Interviewer: Which surface does this minibinder cover on its target, a DM2 domain-containing protein from Pseudomonadota?

The target is MSRSREERGEEETRKAEAKVKKTGKPAGGARGGITAPVQPSEDLASIVGSDRLPRSEVVKKVWDYIKKNDLQNPKDRREILADDNLRKVFGTKKVTMFEMNKHLSRHLAA

The starting binder is EEEEESELLERIFRAKMFRFLADVFPEEAEELERRIMAALRRRGVDVSKPDAWDDFMDAFVEILDEEAQ

Modelled complex:
């Protein structure tokens, strides 16, 4: 049997309260940032696609791309050796894992 | 003495992880750090070793997948 009747009521309440509660906060419901959709730049789109996607999906797709293409330095896996596509995002051939999200954030627009 | 160095190495790892998380998830970095550290403990990961960053990334992605659920 369906359980949707309570879900509908909660969704309507959440919408109304979200409007009231959000006066002092930026967008979104209980969880900003992690699942908030973002627009990748053209350079990043070659890796994650051009459609808006959750910020969490961007990080996941980039990490999957790095692993799939064996872009980690085998002598120091914290170092990423960018291929042609990833260099457009990083702006350099070598980036540590500590720095990669800095570069990713510059290629994302809310 | 050895416990102090182990705590120092862990603090360094957490600081680098926090910076990494905050670059893309500034509002969620503290929560993500705590969840990731718990996941690394469950996996038996030694955060003082360089290989810990692969384990960190795997745990991080797993947590991001859980949030998307």

Designer: It covers a patch of helices and loops where hydrophobic target residues, including I34, V59, W63, M97 and F98, lie among lysines and arginines. Every structure and outcome here reflects a computed view of that interface, not a laboratory measurement.

Interviewer: Where does L32F stand against the starting design?

Designer: About level in predicted binding, so it isn't kept. Either side chain in helix 2 rests against target I34, and the ring finds no new partner.

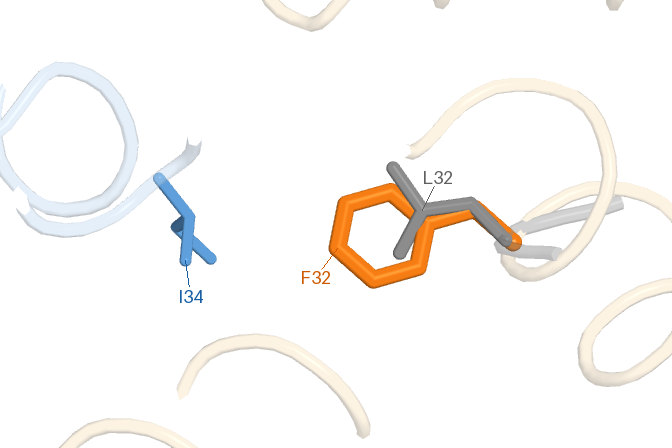
L32F beside target I34, with the old side chain gray, the new one orange and the target blue. Only one of the repeated predictions is pictured each time, with dashes for its possible hydrogen bonds; the text counts only contacts that most of the models share.

Interviewer: What is the expected affinity change for E4P with F20M?

Designer: An increase, making this the running best. Both sit in helix 1, where position 4 makes no lasting target contact. Methionine 20 gives up target M100 and the packing against N101, but keeps M97, F98 and a backbone hydrogen bond to N101. Its flexibility may suit that patch, though neither replacement is tested alone.

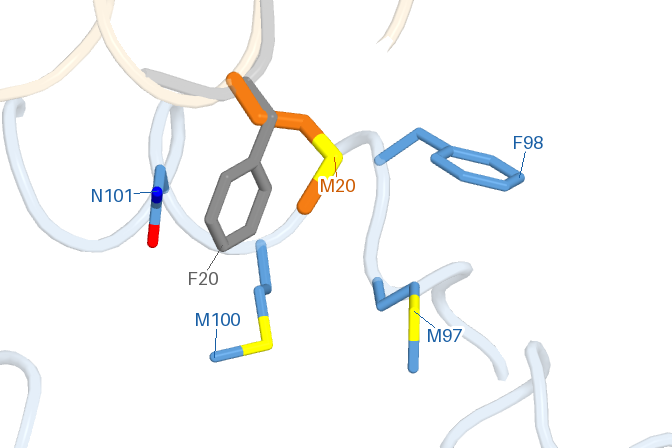
F20M with target M97, F98, M100 and N101.

Interviewer: What does D23V do to target engagement?

Designer: It is predicted to weaken it. Valine in helix 1 still lies against target N101 and K102, but the backbone hydrogen bond to S105 disappears. Losing that link with nothing in its place may be the cost.

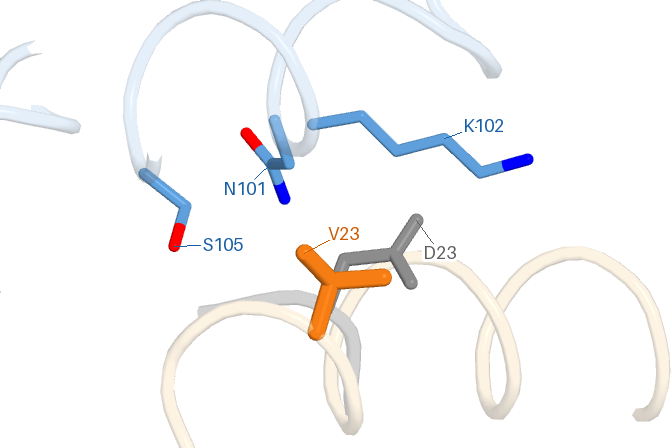
D23V near target N101, K102 and S105, with the old binder overlaid on the new pose.

Interviewer: How does binding shift, if at all, with M20V, W53D and D58W?

Designer: Sharply downward in the prediction, with no reliable placement of the binder. In the running best, W53 in helix 3 nestles against target R78, M97 and F98, while binder D58 pairs with target K67. Removing that ring and that charge while shortening M20 plausibly undoes several supports at once.

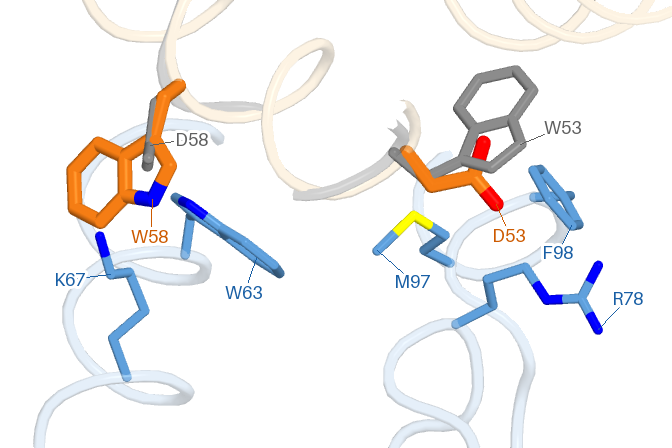
W53D and D58W overlaid on the earlier pose, near target W63, K67, R78, M97 and F98.

Interviewer: Where does K16E stand relative to the running best?

Designer: Behind it in modelled binding. This helix 1 position touches target F98 with either charge, so the contacts offer no clear explanation.

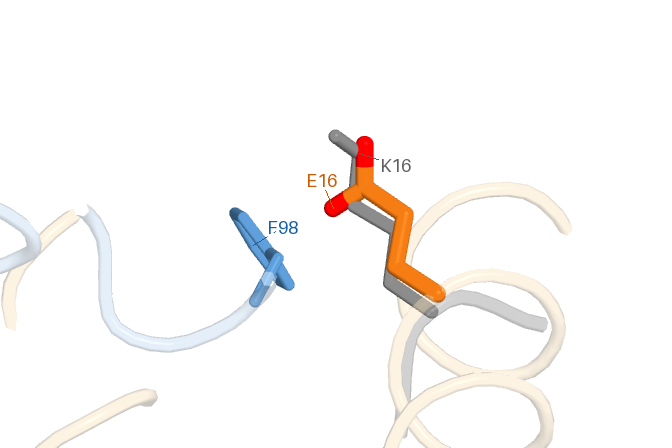
K16E beside target F98.

Interviewer: What affinity change is expected for V24F?

Designer: None to speak of, so valine stays. At the end of helix 1, the ring reaches beyond target R55, V59 and N101 to V58, L104, S105 and L108. However, binder M20 and W53 both lose target M97, which may cancel the gain.

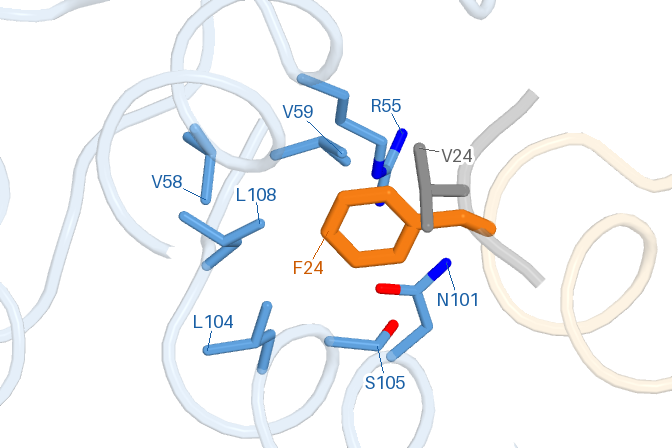
V24F among target R55, V58, V59, N101, L104, S105 and L108.

Interviewer: Predict the consequence of V24E, E28R and M57S for engagement.

Designer: Much weaker predicted engagement, and no dependable bound arrangement. In the running best, V24 touches target V59, E28 hydrogen-bonds to the backbone of target G33, and M57 covers target W63 and M97. Making two hydrophobic contact residues polar could be costly, but the three effects can't be separated.

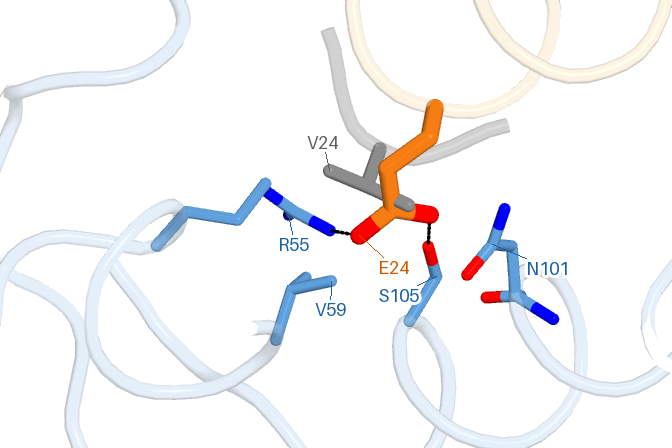
V24E with target R55, V59, N101 and S105.

Interviewer: Does binding shift with M20F, P50D, D54T and D58Y?

Designer: It is computed to fall steeply. D50 gains a salt bridge to target R78, but T54 and Y58, also in helix 3, only graze the surface, giving up bridges to target R77 and K67. F20 also misses target M97 and F98. The new charge pair apparently can't cover those losses.

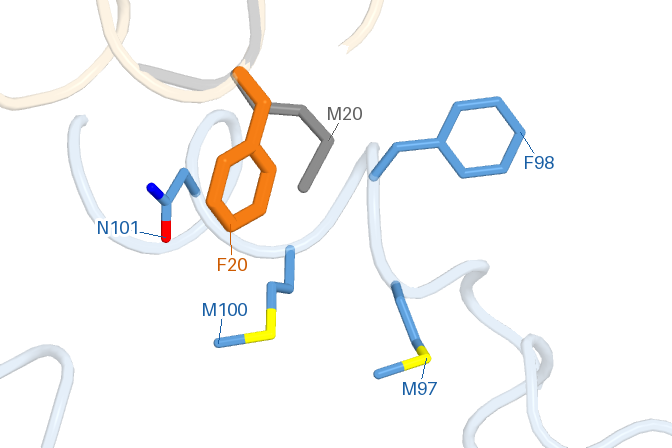
M20F near target M97, F98, M100 and N101, with the old binder overlaid on the new pose.

Interviewer: How does F25V compare with the running best?

Designer: It falls behind in predicted binding. From the loop after helix 1, phenylalanine spans target I34, R55, S56 and V59. Valine reaches only G33 and I34, seemingly too short to bridge the target's loop and helix.

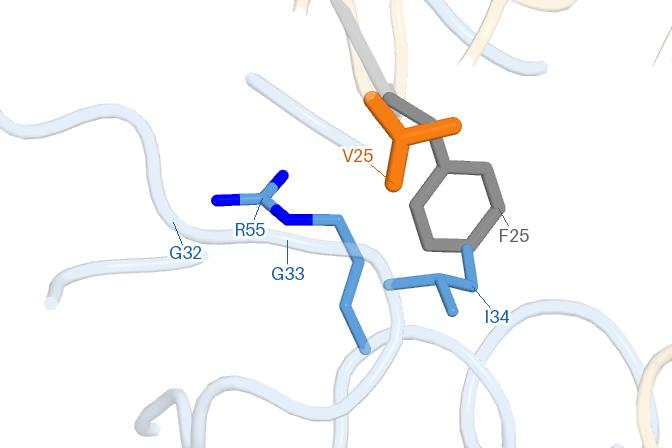
F25V near target G32, G33, I34 and R55, with the old binder overlaid on the new pose.

Interviewer: And the expected affinity change for F25W with E28Y?

Designer: A decrease. W25 retains only target I34, while Y28 in helix 2 trades the hydrogen bond to target G33 for contact with P26. Binder M20 also loses its bond to target N101. The bulkier pair may fit this loop poorly.

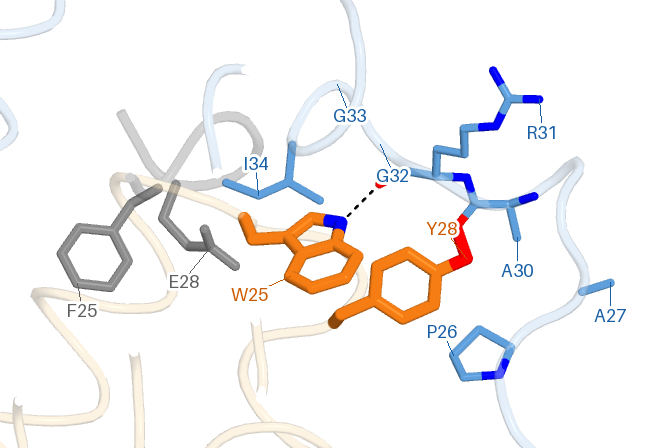
F25W and E28Y beside target P26, G33 and I34.

Interviewer: What follows for engagement from D54Y?

Designer: Little predicted change, so it isn't adopted. Aspartate hydrogen-bonds to target Q72 and forms a salt bridge with R77. Tyrosine instead leans on R77 and R78, perhaps an even exchange.

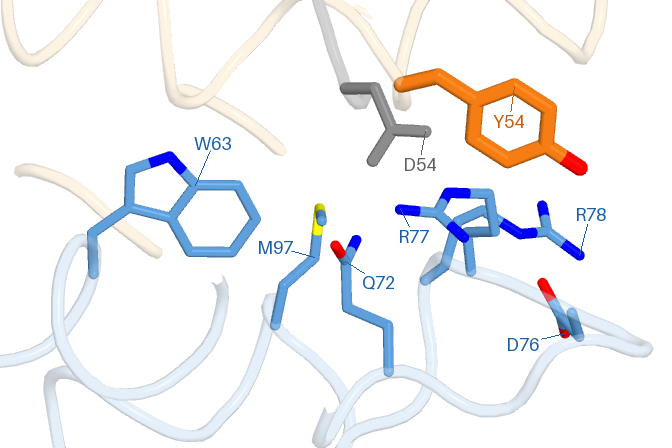
D54Y with target Q72, R77 and R78.

Interviewer: How does binding respond to V24F, E27W, E28R and F60N?

Designer: It shifts downward in the prediction, and the binder moves. F24 spreads across the surface again and W27 bonds to the backbone of target G32. But R28 loses the bond to target G33, and N60 in helix 3 hardly reaches target V59, which binder F25 also leaves. Poorer cover of that valine may contribute.

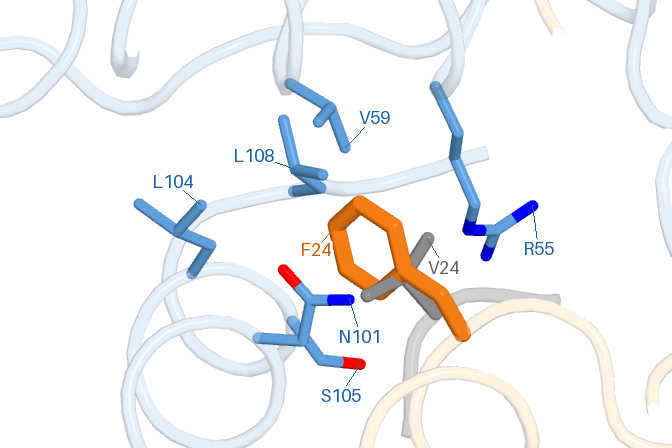
V24F among target R55, V59, N101, L104, S105 and L108.

Interviewer: Where does V24L stand?

Designer: Ahead in predicted binding, so it becomes the running best. Leucine sits against target R55, N101 and S105, although binder D23 loses its bond to S105 and binder M20 loses target M97. A medium-sized hydrophobic side chain may fill this spot better than valine, without disturbing binder W53 as phenylalanine does.

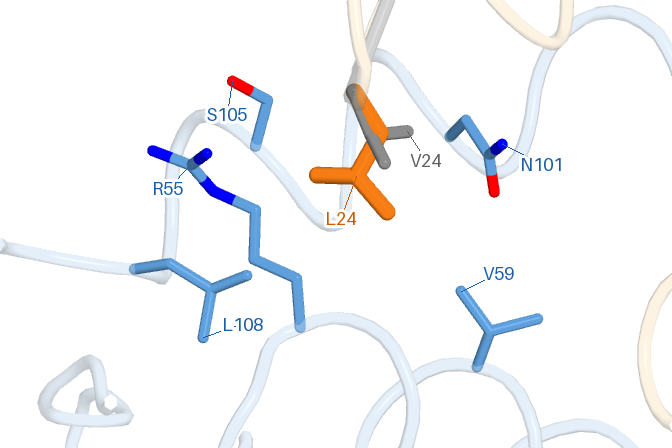
V24L near target R55, N101 and S105, with the old binder overlaid on the new pose.

Interviewer: What is the expected affinity change for K16V with F25E?

Designer: A large decrease. V16 still touches target F98, but E25 holds nothing steadily, the binder changes position, and its D23 leaves target N101 and K102. A charge is probably a poor substitute for the ring between target I34 and V59, though this trial doesn't isolate it.

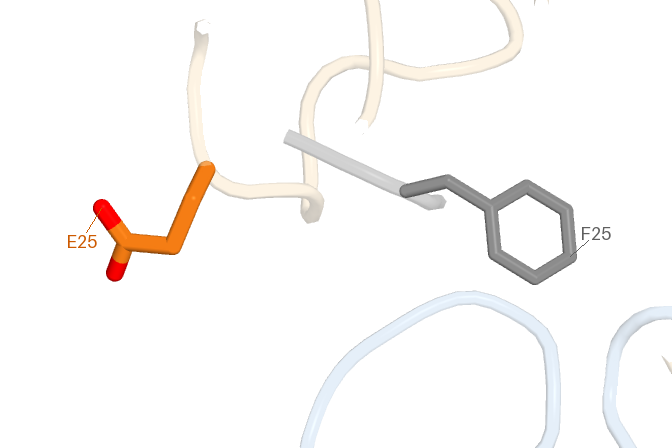
F25E with the old binder overlaid on the new pose and no target residue near enough to draw.

Interviewer: Predict engagement with E5A, D23V and D54T.

Designer: It is expected to strengthen, and all three carry forward. Position 5 has no steady partner. T54 keeps the bond to target Q72 and adds packing against W63, while binder D51 takes over the salt bridge to target R77. V23 retains target N101 and K102, and now has no S105 bond to lose, which may explain why it is tolerated here. No single replacement can claim the gain.

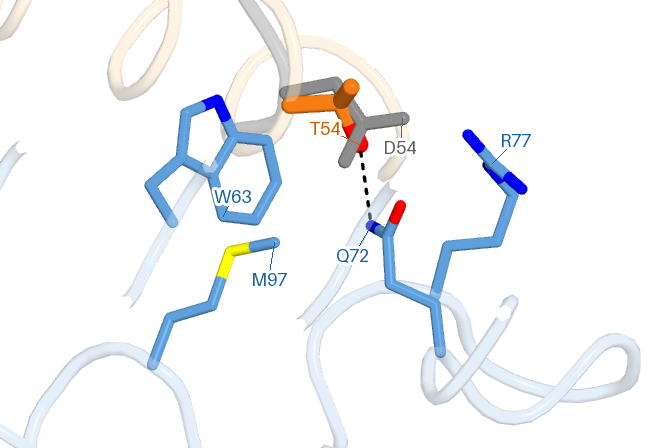
D54T with target W63, Q72, R77 and M97.

Interviewer: How does binding shift, if at all, with V61K?

Designer: Downward, as modelled. Lysine in helix 3 keeps valine's contacts with target K60 and W63 and adds a salt bridge to D64, while binder E67 loses its bridge to target R31. A positive charge beside K60 may cost more than the new pair returns.

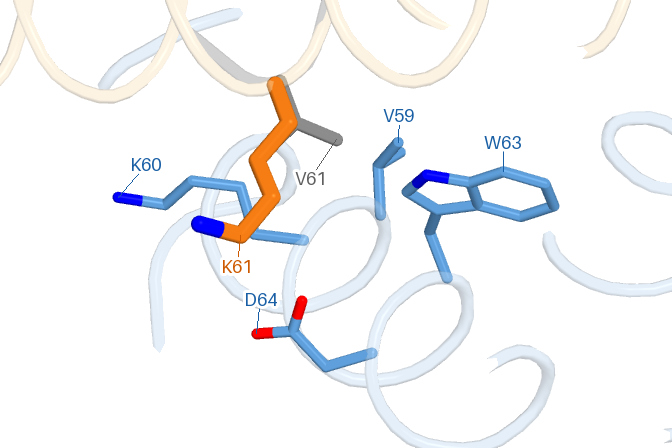
V61K with target V59, K60, W63 and D64.

Interviewer: Where does the variant with F25Y and L64W stand?

Designer: Far behind the running best in predicted binding. Y25 gains a hydrogen bond to the backbone of target R55, but both it and W64 in helix 3 lose target V59. Binder E28 also loses its bond to target G33. The larger side chains may prevent a close fit.

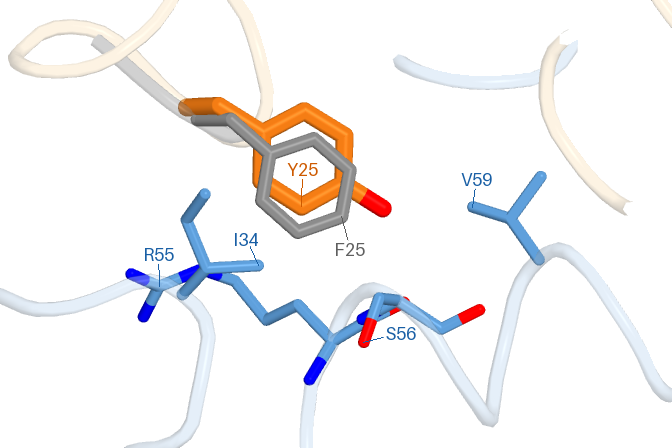
F25Y near target I34, R55, S56 and V59, with the old binder overlaid on the new pose.

Interviewer: What affinity change is expected from L24Q with E67D?

Designer: A decrease. Q24 hydrogen-bonds to target N101 but loses S105 and the backbone bond to R55. The shorter D67, in helix 3, drops the salt bridge to target R31 and merely brushes I34. Either replacement could be responsible.

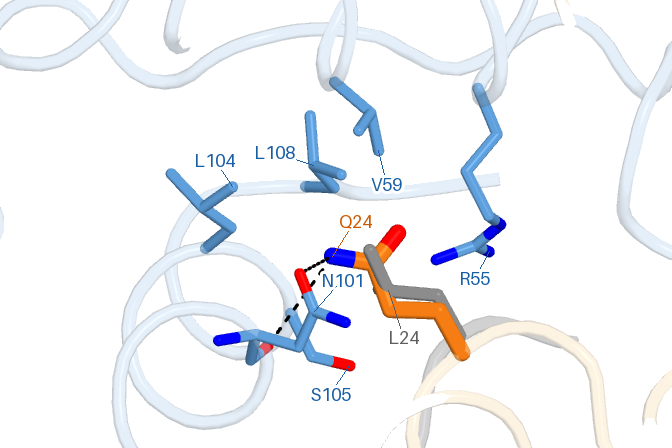
L24Q with target R55, N101 and S105.

Interviewer: What do E3S, L21I, I63V and D65T mean for engagement?

Designer: Stronger predicted engagement, giving a new running best. Positions 3, 21 and 63 make no sustained target contact. T65 in helix 3 gives up a salt bridge to target K60 but removes a negative charge near target E57. Reduced repulsion or changes within the binder may help, though the contacts don't settle it.

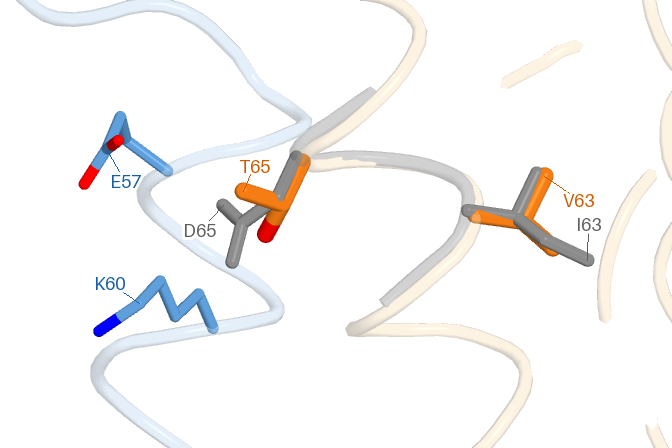
D65T and I63V with target E57 and K60.

Interviewer: Which design is best overall?

Designer: That one, with a confidently modelled interface and far better predicted binding than the start. It carries E3S, E4P, E5A, F20M, L21I, D23V, V24L, D54T, I63V and D65T.

Its sequence is EESPASELLERIFRAKMFRMIAVLFPEEAEELERRIMAALRRRGVDVSKPDAWTDFMDAFVEVLTEEAQ

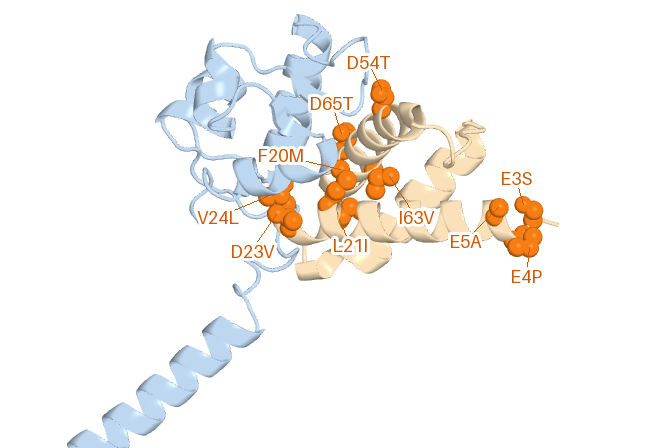
The final complex, with the target pale blue, the binder pale orange and side chains that differ from the start as orange spheres.

Interviewer: What does this target want from a binder?

Designer: The predictions favor closely fitted hydrophobic side chains: leucine at binder position 24, against target N101 and S105, and phenylalanine at 25, spanning target I34 and V59. In the best design, binder M20, W53 and M57 cover target M97 and F98, while binder F60, V61 and L64 line the target helix bearing V59 and W63.

Around them, the favored design places acids at binder positions 51, 58 and 67, opposite target R77, K67 and R31. Binder E28 and T54 supply hydrogen bonds to target G33 and Q72. Much of that evidence comes from combined replacements, so individual roles are less certain.

The predictions argue against shrinking, enlarging or charging position 25, and against polar residues at 24, lysine at 61 and glutamate at 16. An added hydrogen bond or salt bridge is a poor reason to sacrifice hydrophobic fit on this surface.